The surface covered by this antibody Fv is a patch of helices and loops on the type III secretion protein InvB, with acidic side chains lying beside nonpolar ones. Every structure and every change in binding described here comes from computation, and none has been checked by experiment.

Target: MHYNIAERLRKTLSNMGYPVESSQFDAHSTIEISFTNIPSLYFSVIDDRLWLWSALDWMDSSTFTSWGAELWEELQAALCWVVTGQPVLGQGSEGYELKALVDDHCFDEESRLEELLEGFYVLCVRLSDRFSQSR

Starting design: VH: QVQLQQPGAELVKPGASVKLSCKASGYTHVLYSMNWVKQRPGQGLEWIGNIFSPFGVTNYNERFKSKATLTVDTSSSTAYMQLSSLTSDDSAVYYCARRDINYGTLAYWGQGTLVTVSA VL: EIVMTQAAPSVPVTPGESVSISCRSSKSATDSDGYTYLYWFLQRPGQSPQLLIYRGSNRFSGVPDRFSGSGSGTAFTLRISRVEAEDVGVYYCLQSESGRYTFGAGTKLELK

Predicted starting complex, target first:
């Protein structure tokens, strides 16, 4: 259920040492994890499913003209605890997004969310480092 | 072979501040919680707080919220704890300890820094 | 606020004996998610604490099988079979909750 997913996420993030207040935690909330040098990461519950995503504000169509093959290569890396095993890069109504549908079993063990979050974060950093500066 | 390196001792005067360092090496994970623990001579262990790297988000034991300030420098893999308005009650060994993803707890410890507050 | 109680501040022991060290918590460390957020540490004289037991009963890497953890809810036990001279030190239980840690006051294991 919405409530169960959101509560499991809050608990797991808190256990990792990232405090999330329970009063801010409902089934329709988006949790932002802020960084100083890459776009923020977000967790959103949509249709009883958990998404991990980031807005890639540095990306535009020229990124693909200049770096399309290299970008494709980076996106082939496996990502643990994602339904498809890989993130999806797409253009939404607000711009380009990197998105991952979180596997339901991500919360079966304490470490799985940490593995997912680390893999996703490292990919976001690598994309930004490799492709945003050469524009 | 995760290692946490802390200076052995700091001698400071009452009312001053001190900034303790904890340099990490041998760990490949980017996301981690660095924790700080106080131990007065002959006494037990007391958790001070953590900082979640690289975000810089902190969580404090309420008893230390006005005493300790945690920061991290990700470029040098070094975590810091500043202790302010030092008194004799602050004389203790201060450990940094890192939560490990696989064990869910403080699996790796520094050797501790002995802080002595004396007039 | 979690309060961790180790009722025995010291336990004298003869090498070769078995001993048990108790820990009680004011709040259950056994959660509905199937995890036990209770841990055991040893601090040998002049050393940093070292992890012995995680999640109630699992031995940390390199910990001899003569150490075992048991218990659930609010009551936990560390058992040391066939105590050796190198086992002397202070044993702490630790409970975690939402990334916060609370230590017991410690139980000192001393040779007779």
């Amino acid at each position: 259920m919405h409530y169960n997913i959101a509560e499991r996420l809050r608990k797991t993030l808190s256990n990792m040492g990232y405090p999330v207040e329970s009063s801010q935690f409902d089934a329709h909330s988006t949790i932002e994890i802020s960084f100083t040098n890459i776009p923020s990461l977000y967790f959103s519950v949509i249709d009883d499913r958990l998404w991990l995503w980031s807005a890639l504000d540095w990306m535009d169509s020229s990124t693909f003209t200049s770096w399309g093959a290299e970008l494709w290569e980076e996106l082939q890396a496996a990502l643990c605890w994602v339904v498809t095993g890989q993130p999806v890069l797409g253009q939404g109504s607000e711009g380009y997004e990197l998105k991952a549908l979180v596997d339901d079993h991500c919360f079966d063990e304490e470490s799985r969310l940490e593995e997912l979050l680390e893999g996703f974060y490292v990919l976001c950093v690598r994309l930004s480092d490799r492709f945003s500066q050469s524009r | 072979q995760v290692q946490l390196q802390q200076p052995g001792a700091e001698l400071v005067k009452p009312g001053a501040s001190v900034k303790l360092s904890c340099k990490a090496s041998g760990y490949t994970h980017v996301l981690y919680s660095m924790n700080w623990v106080k131990q007065r001579p002959g006494q037990g262990l007391e958790w001070i707080g953590n900082i979640f790297s690289p975000f810089g988000v902190t969580n404090y034991n309420e008893r230390f919220k006005s005493k300790a300030t945690l920061t991290v420098d990700t470029s040098s893999s070094t975590a810091y704890m500043q202790l302010s308005s030092l008194t004799s009650d602050d004389s203790a060994v201060y450990y940094c300890a890192r939560r490990d993803i696989n064990y869910g707890t403080l699996a790796y410890w520094g050797q501790g820094t002995l802080v002595t507050v004396s007039a | 606020e979690i309060v961790m109680t180790q009722a025995a501040p010291s336990v004298p022991v003869t090498p070769g004996e078995s001993v048990s060290i108790s820990c009680r918590s004011s709040k259950s460390a056994t959660d509905s998610d199937g995890y036990t957020y209770l841990y055991w540490f040893l601090q040998r004289p002049g050393q940093s604490p070292q992890l012995l037991i995680y999640r109630g009963s699992n031995r940390f890497s390199g910990v001899p099988d003569r150490f075992s953890g048991s218990g659930s809810g609010t009551a936990f036990t560390l058992r040391i079979s066939r105590v050796e001279a190198e086992d002397v030190g202070v044993y702490y239980c630790l409970q975690s909750e939402s990334g916060r840690y609370t230590f017991g006051a410690g139980t000192k294991l001393e040779l007779k």

Numbering runs sequentially along each chain. Binder residues are marked heavy or light, and unmarked residues belong to the target. Each candidate is built from, and compared with, the incumbent, the best design so far.

The first candidate is light Y35F. The tyrosine in CDR-L1 rests against E109 and E110 and hydrogen-bonds to the E110 backbone. The predicted outcome for engagement of the target is an improvement, and this becomes the incumbent. Phenylalanine keeps the packing without the bond, which suggests that this loop suits a bare ring better than a hydroxyl that must shed water.

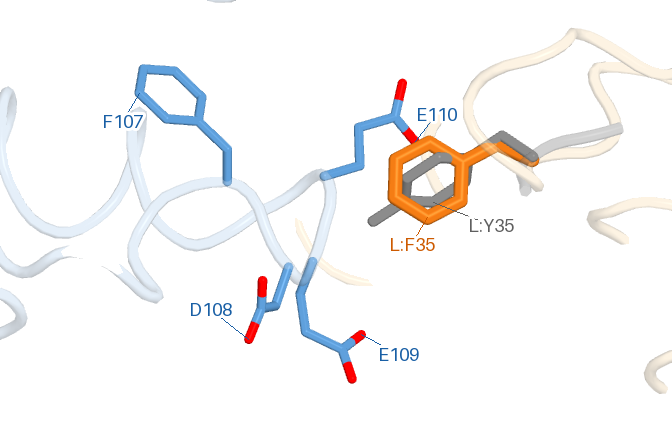
Light Y35F beside F107, D108, E109 and E110, with the old side chain gray, the new one orange and target residues blue. Each close-up shows one of several predicted models, with close polar atoms joined by dashes; some don't hold up in repeat predictions, and the text doesn't count them.

Here heavy P54H and heavy I101W are examined together. The proline in CDR-H2 touches Y121, and the isoleucine in CDR-H3 lies on S111, E114 and E115. Predicted binding is enhanced, and both carry forward. Histidine keeps Y121 and adds a backbone hydrogen bond with T36, while tryptophan reaches further to cover and hydrogen-bond to E118. A backbone freed from proline and a broader ring could each help, but the credit cannot be divided.

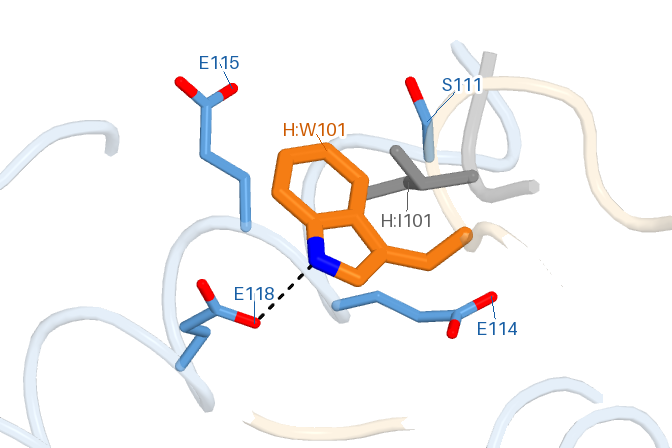
Heavy I101W with S111, E114, E115 and E118.

Heavy V57I lengthens a CDR-H2 valine that sits on P19. The computed binding outcome, against the incumbent, is a loss. Isoleucine also reaches Y18, but heavy F52 leaves M16, so the extra carbon may disturb its neighbors.

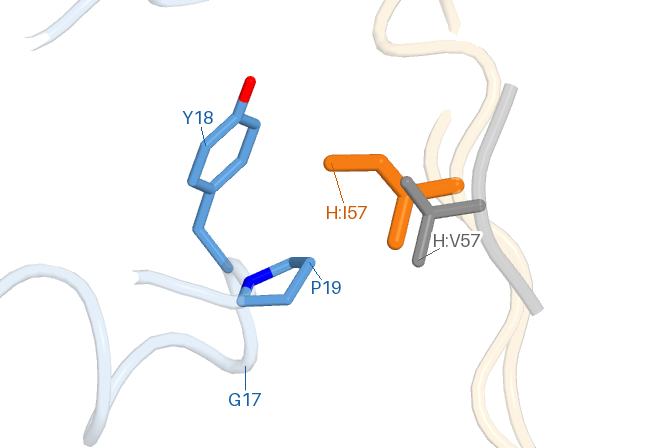
Heavy V57I with G17, Y18 and P19.

Heavy H54N replaces the histidine that bonds to T36 and leans on Y121. Think of it as a predicted downgrade to binding. Asparagine keeps both contacts and adds a hydrogen bond to Y121, so the contacts alone do not explain the result. Perhaps a flat ring complements the tyrosine better than an amide does.

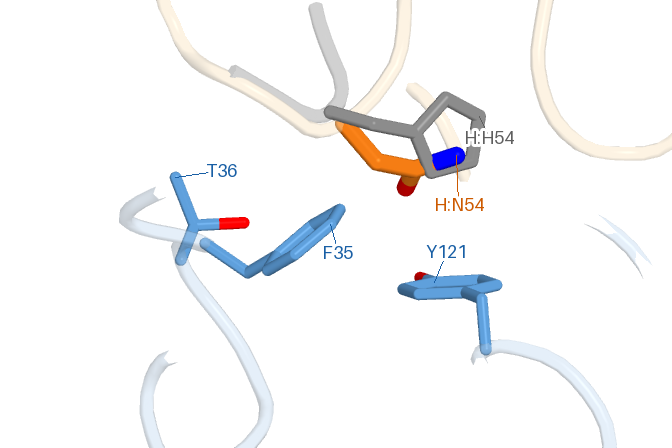
Heavy H54N with F35, T36 and Y121.

Light R55N changes a CDR-L2 arginine lying against E110. Owing to this substitution, the modelled complex weakens sharply. Asparagine makes no lasting contact with the target, and probably lacks both the reach and the positive charge that suit this acidic loop.

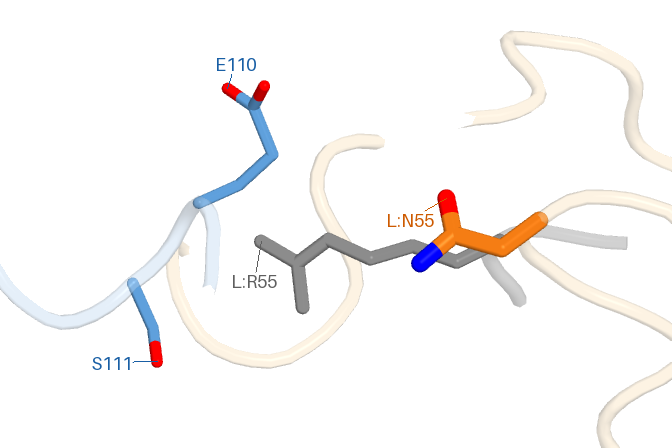
Light R55N with E110 and S111.

Light G99D puts a side chain on the CDR-L3 glycine whose backbone hydrogen-bonds to those of S14 and N15. Taken alone, this variant is predicted to bind far less tightly than the incumbent. Aspartate presses against M16 and G17, and both backbone bonds disappear. Such a close approach likely leaves little room for a side chain, especially a charged one.

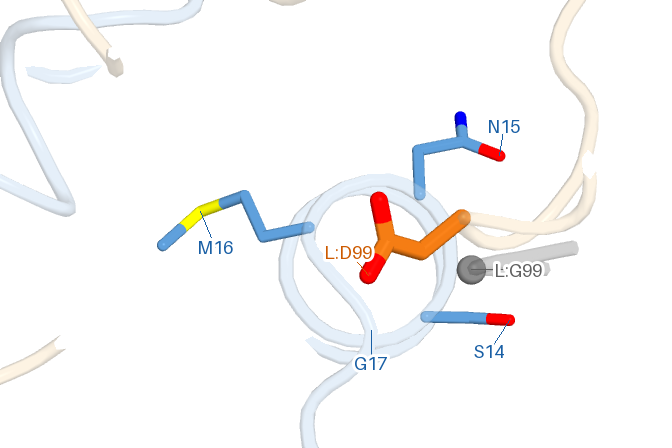
Light G99D with S14, N15, M16 and G17.

The next candidate pairs heavy G56D with light S98E. The glycine only grazes T36, and the serine hydrogen-bonds to S14. The predicted outcome is essentially no change, and the incumbent stays. Aspartate gains packing and a backbone bond at S34, while glutamate loses the serine's bond and merely brushes S14, N15 and G17. The two effects may cancel.

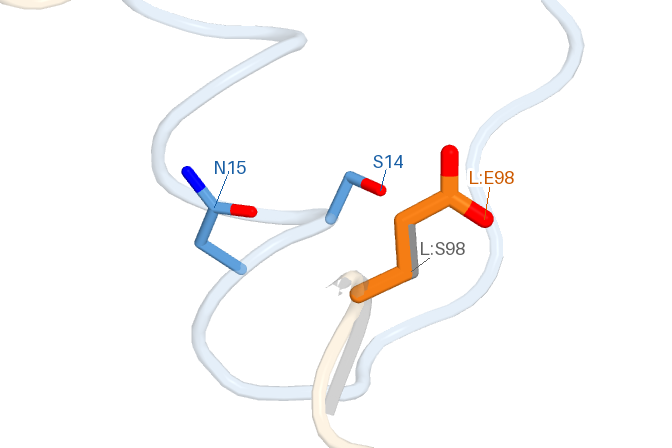
Light S98E with S14 and N15.

Light D31E extends a CDR-L1 aspartate that forms a salt bridge with R8. Binding is predicted to be diminished. Glutamate pairs with K11 instead, and light D33 also loses its bridge to R8. With the charge unchanged, the longer reach may fit this basic patch less well.

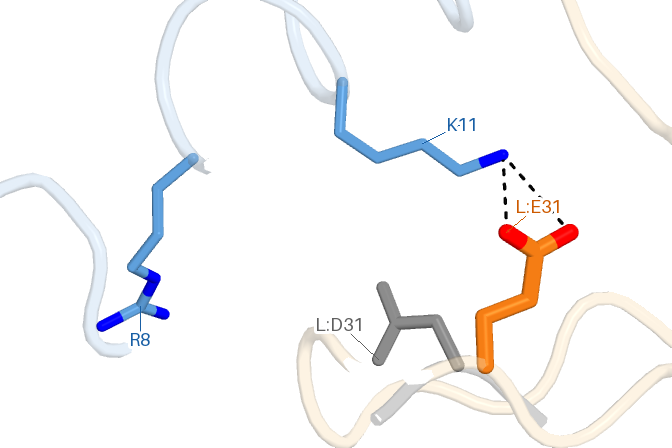
Light D31E with R8 and K11.

Heavy N102D alters a CDR-H3 asparagine in faint contact with S111. Relative to the incumbent, the computed outcome is a loss. Aspartate makes the same faint contact, so the likely cost is a negative charge near E110, E114 and E115.

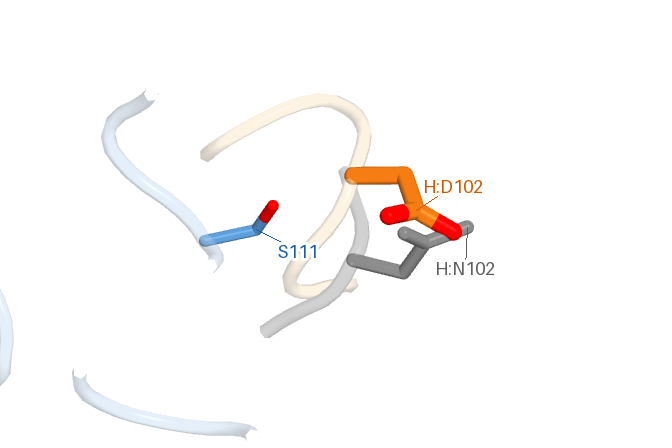
Heavy N102D with S111.

Heavy H54G removes the side chain from the residue that engages T36 and Y121. It amounts to a downgrade in predicted binding. Glycine loses both the backbone bond and the Y121 packing, and only skims S34, F35 and T36. The histidine ring plausibly steadies the loop as well as supplying surface.

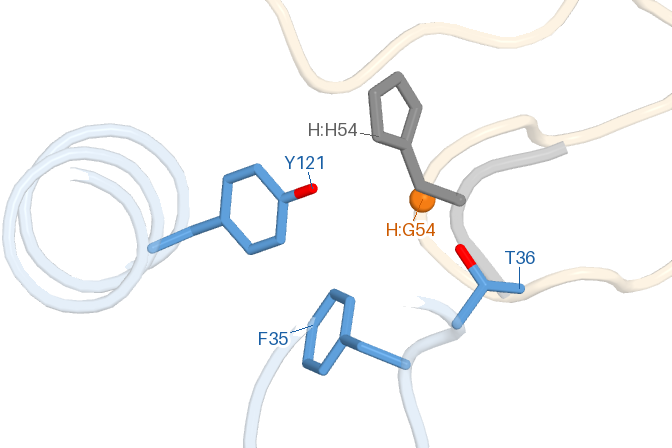
Heavy H54G with F35, T36 and Y121.

Heavy H54R comes with light Y37F. The histidine holds T36 and Y121, while the CDR-L1 tyrosine hydrogen-bonds to R8, N15 and E110 and lies against K11, N15 and E110. With these substitutions the modelled complex weakens greatly. Arginine touches F35 and Y121 but loses the T36 bond, and phenylalanine retains only packing on N15. Losing a well-connected hydroxyl could be costly, though neither change is tested alone.

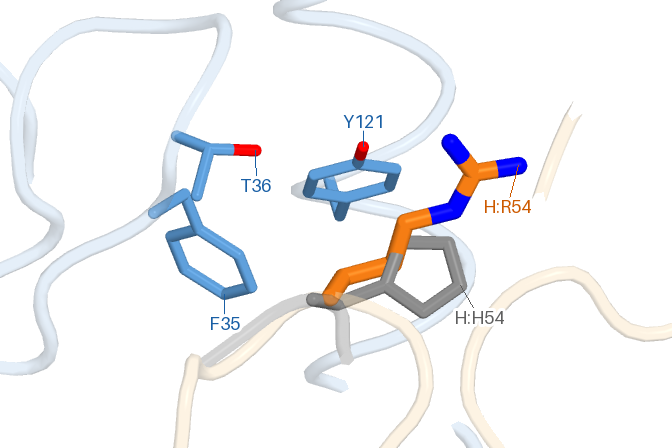
Heavy H54R with F35, T36 and Y121.

Light S98L replaces the CDR-L3 serine bonded to S14. By prediction, this variant may well bind less tightly than the incumbent. Leucine lies on K11 and S14 and its backbone bonds to N15, but the S14 bond is gone. A small hydroxyl seems to suit this polar spot better than nonpolar bulk.

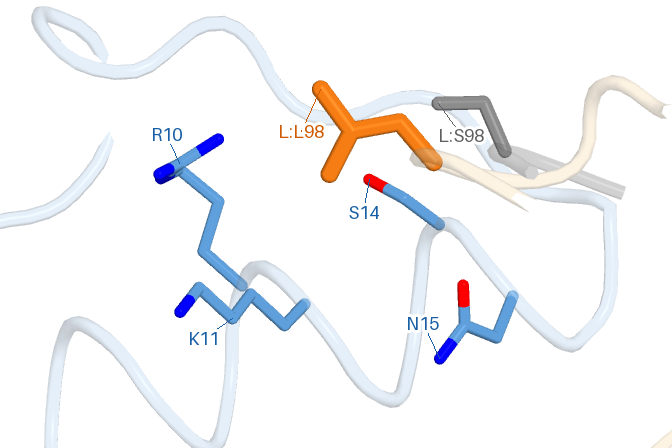
Light S98L with R10, K11, S14 and N15.

Heavy R99D and light R55V replace two arginines. The first, in CDR-H3, touches M16 and forms a salt bridge with E114, and the second rests on E110. The predicted outcome for engagement is a large loss. No reliable binding arrangement emerges, so new contacts cannot be assigned. Removing two positive charges and adding a negative one probably sets the binder against the acidic surface.

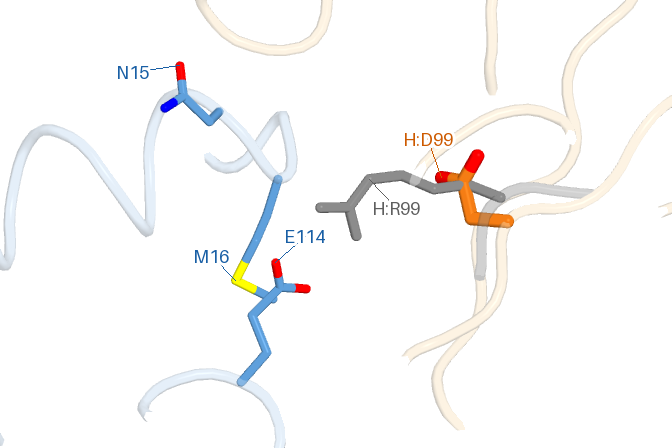
Heavy R99D with N15, M16 and E114, the variant overlaid on the earlier design's pose.

Light F35Y restores the starting tyrosine, at a point where the phenylalanine contacts Y3, R8, D108, E109 and E110. Computed binding is strongly diminished. Tyrosine hydrogen-bonds to the D108 backbone but gives up that packing. This agrees with the first candidate, and suggests that the hydroxyl's need for a partner keeps the ring from its best fit.

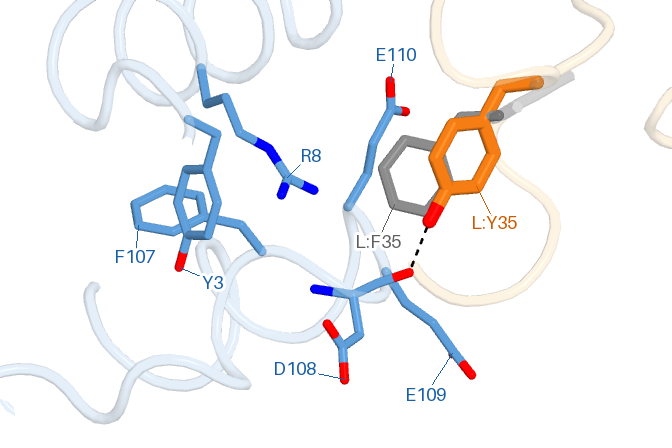
Light F35Y with Y3, R8, F107, D108, E109 and E110.

Heavy F52L trims a CDR-H2 phenylalanine that lies on M16. The predicted binding outcome is a gain, and this candidate becomes the incumbent. Leucine settles on G17 and Y18, heavy H54 adds hydrogen bonds to T36 and Y121, and heavy L31 reaches F35. The smaller side chain may let the loops seat more closely, although similar heavy H54 bonds also appear in candidates that fare worse.

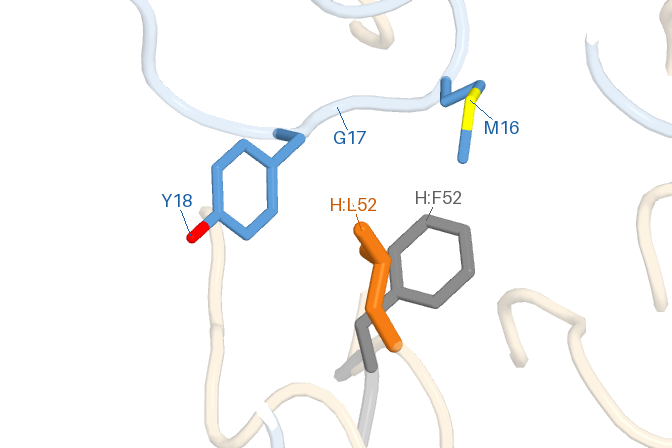
Heavy F52L with M16, G17 and Y18.

Heavy L31Y is combined with heavy L52I. The CDR-H1 leucine nestles among F35, L117 and Y121 with its backbone bonded to E118, and the CDR-H2 leucine covers G17 and Y18. Think of the pair as a major downgrade to predicted binding. The binder shifts on the target: isoleucine keeps G17 and Y18, but tyrosine only grazes E114, and the backbone bonds from heavy V30 to E118 and heavy H54 to T36 are lost. Tyrosine may be too large for the leucine's site, though the isoleucine could share the blame.

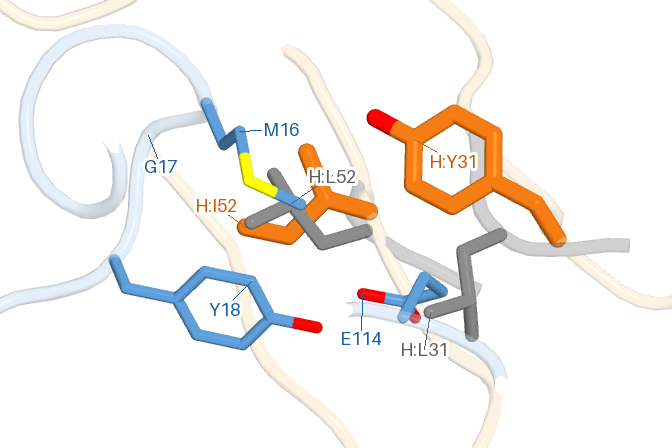
Heavy L31Y and heavy L52I with M16, G17, Y18 and E114, the old binder overlaid on the new pose.

The best design overall carries light Y35F with heavy F52L, heavy P54H and heavy I101W. It is predicted to bind far better than the starting design, with a confidently modelled interface.

Final design: VH: QVQLQQPGAELVKPGASVKLSCKASGYTHVLYSMNWVKQRPGQGLEWIGNILSHFGVTNYNERFKSKATLTVDTSSSTAYMQLSSLTSDDSAVYYCARRDWNYGTLAYWGQGTLVTVSA VL: EIVMTQAAPSVPVTPGESVSISCRSSKSATDSDGFTYLYWFLQRPGQSPQLLIYRGSNRFSGVPDRFSGSGSGTAFTLRISRVEAEDVGVYYCLQSESGRYTFGAGTKLELK

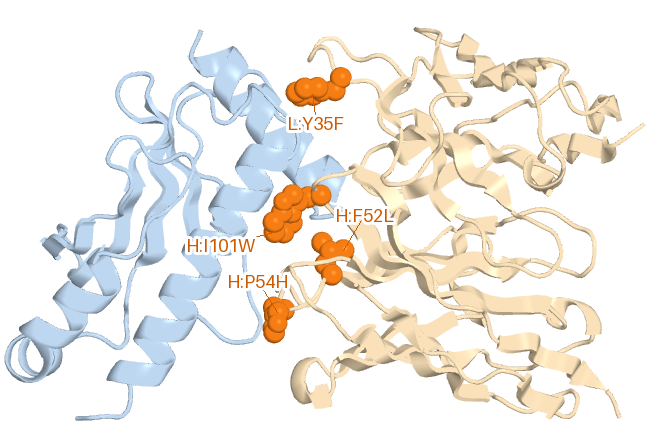
The whole final complex, with the target pale blue, the binder pale orange and side chains that differ from the start as orange spheres.

On the nonpolar surface spanning Y18, P19, F35, L117 and Y121, the predictions favor closely fitted hydrophobic residues: leucine at heavy 31 and 52, phenylalanine at heavy 55 and valine at heavy 57. Histidine is preferred at heavy 54, between T36 and Y121. Along the acidic stretch they favor arginine at light 55 and heavy 99, facing E110 and E114, and phenylalanine at light 35. Tryptophan at heavy 101 covers the adjoining helix, though its benefit is seen only together with the histidine. From R8 to N15, they favor aspartate at light 31, tyrosine at light 37, serine at light 98 and glycine at light 99.

The predictions argue against removing positive charge or adding negative charge near the glutamates, against a hydroxyl on light 35, and against extra bulk where the fit is already close. A new hydrogen bond is no assurance of better predicted binding, particularly when it displaces good packing.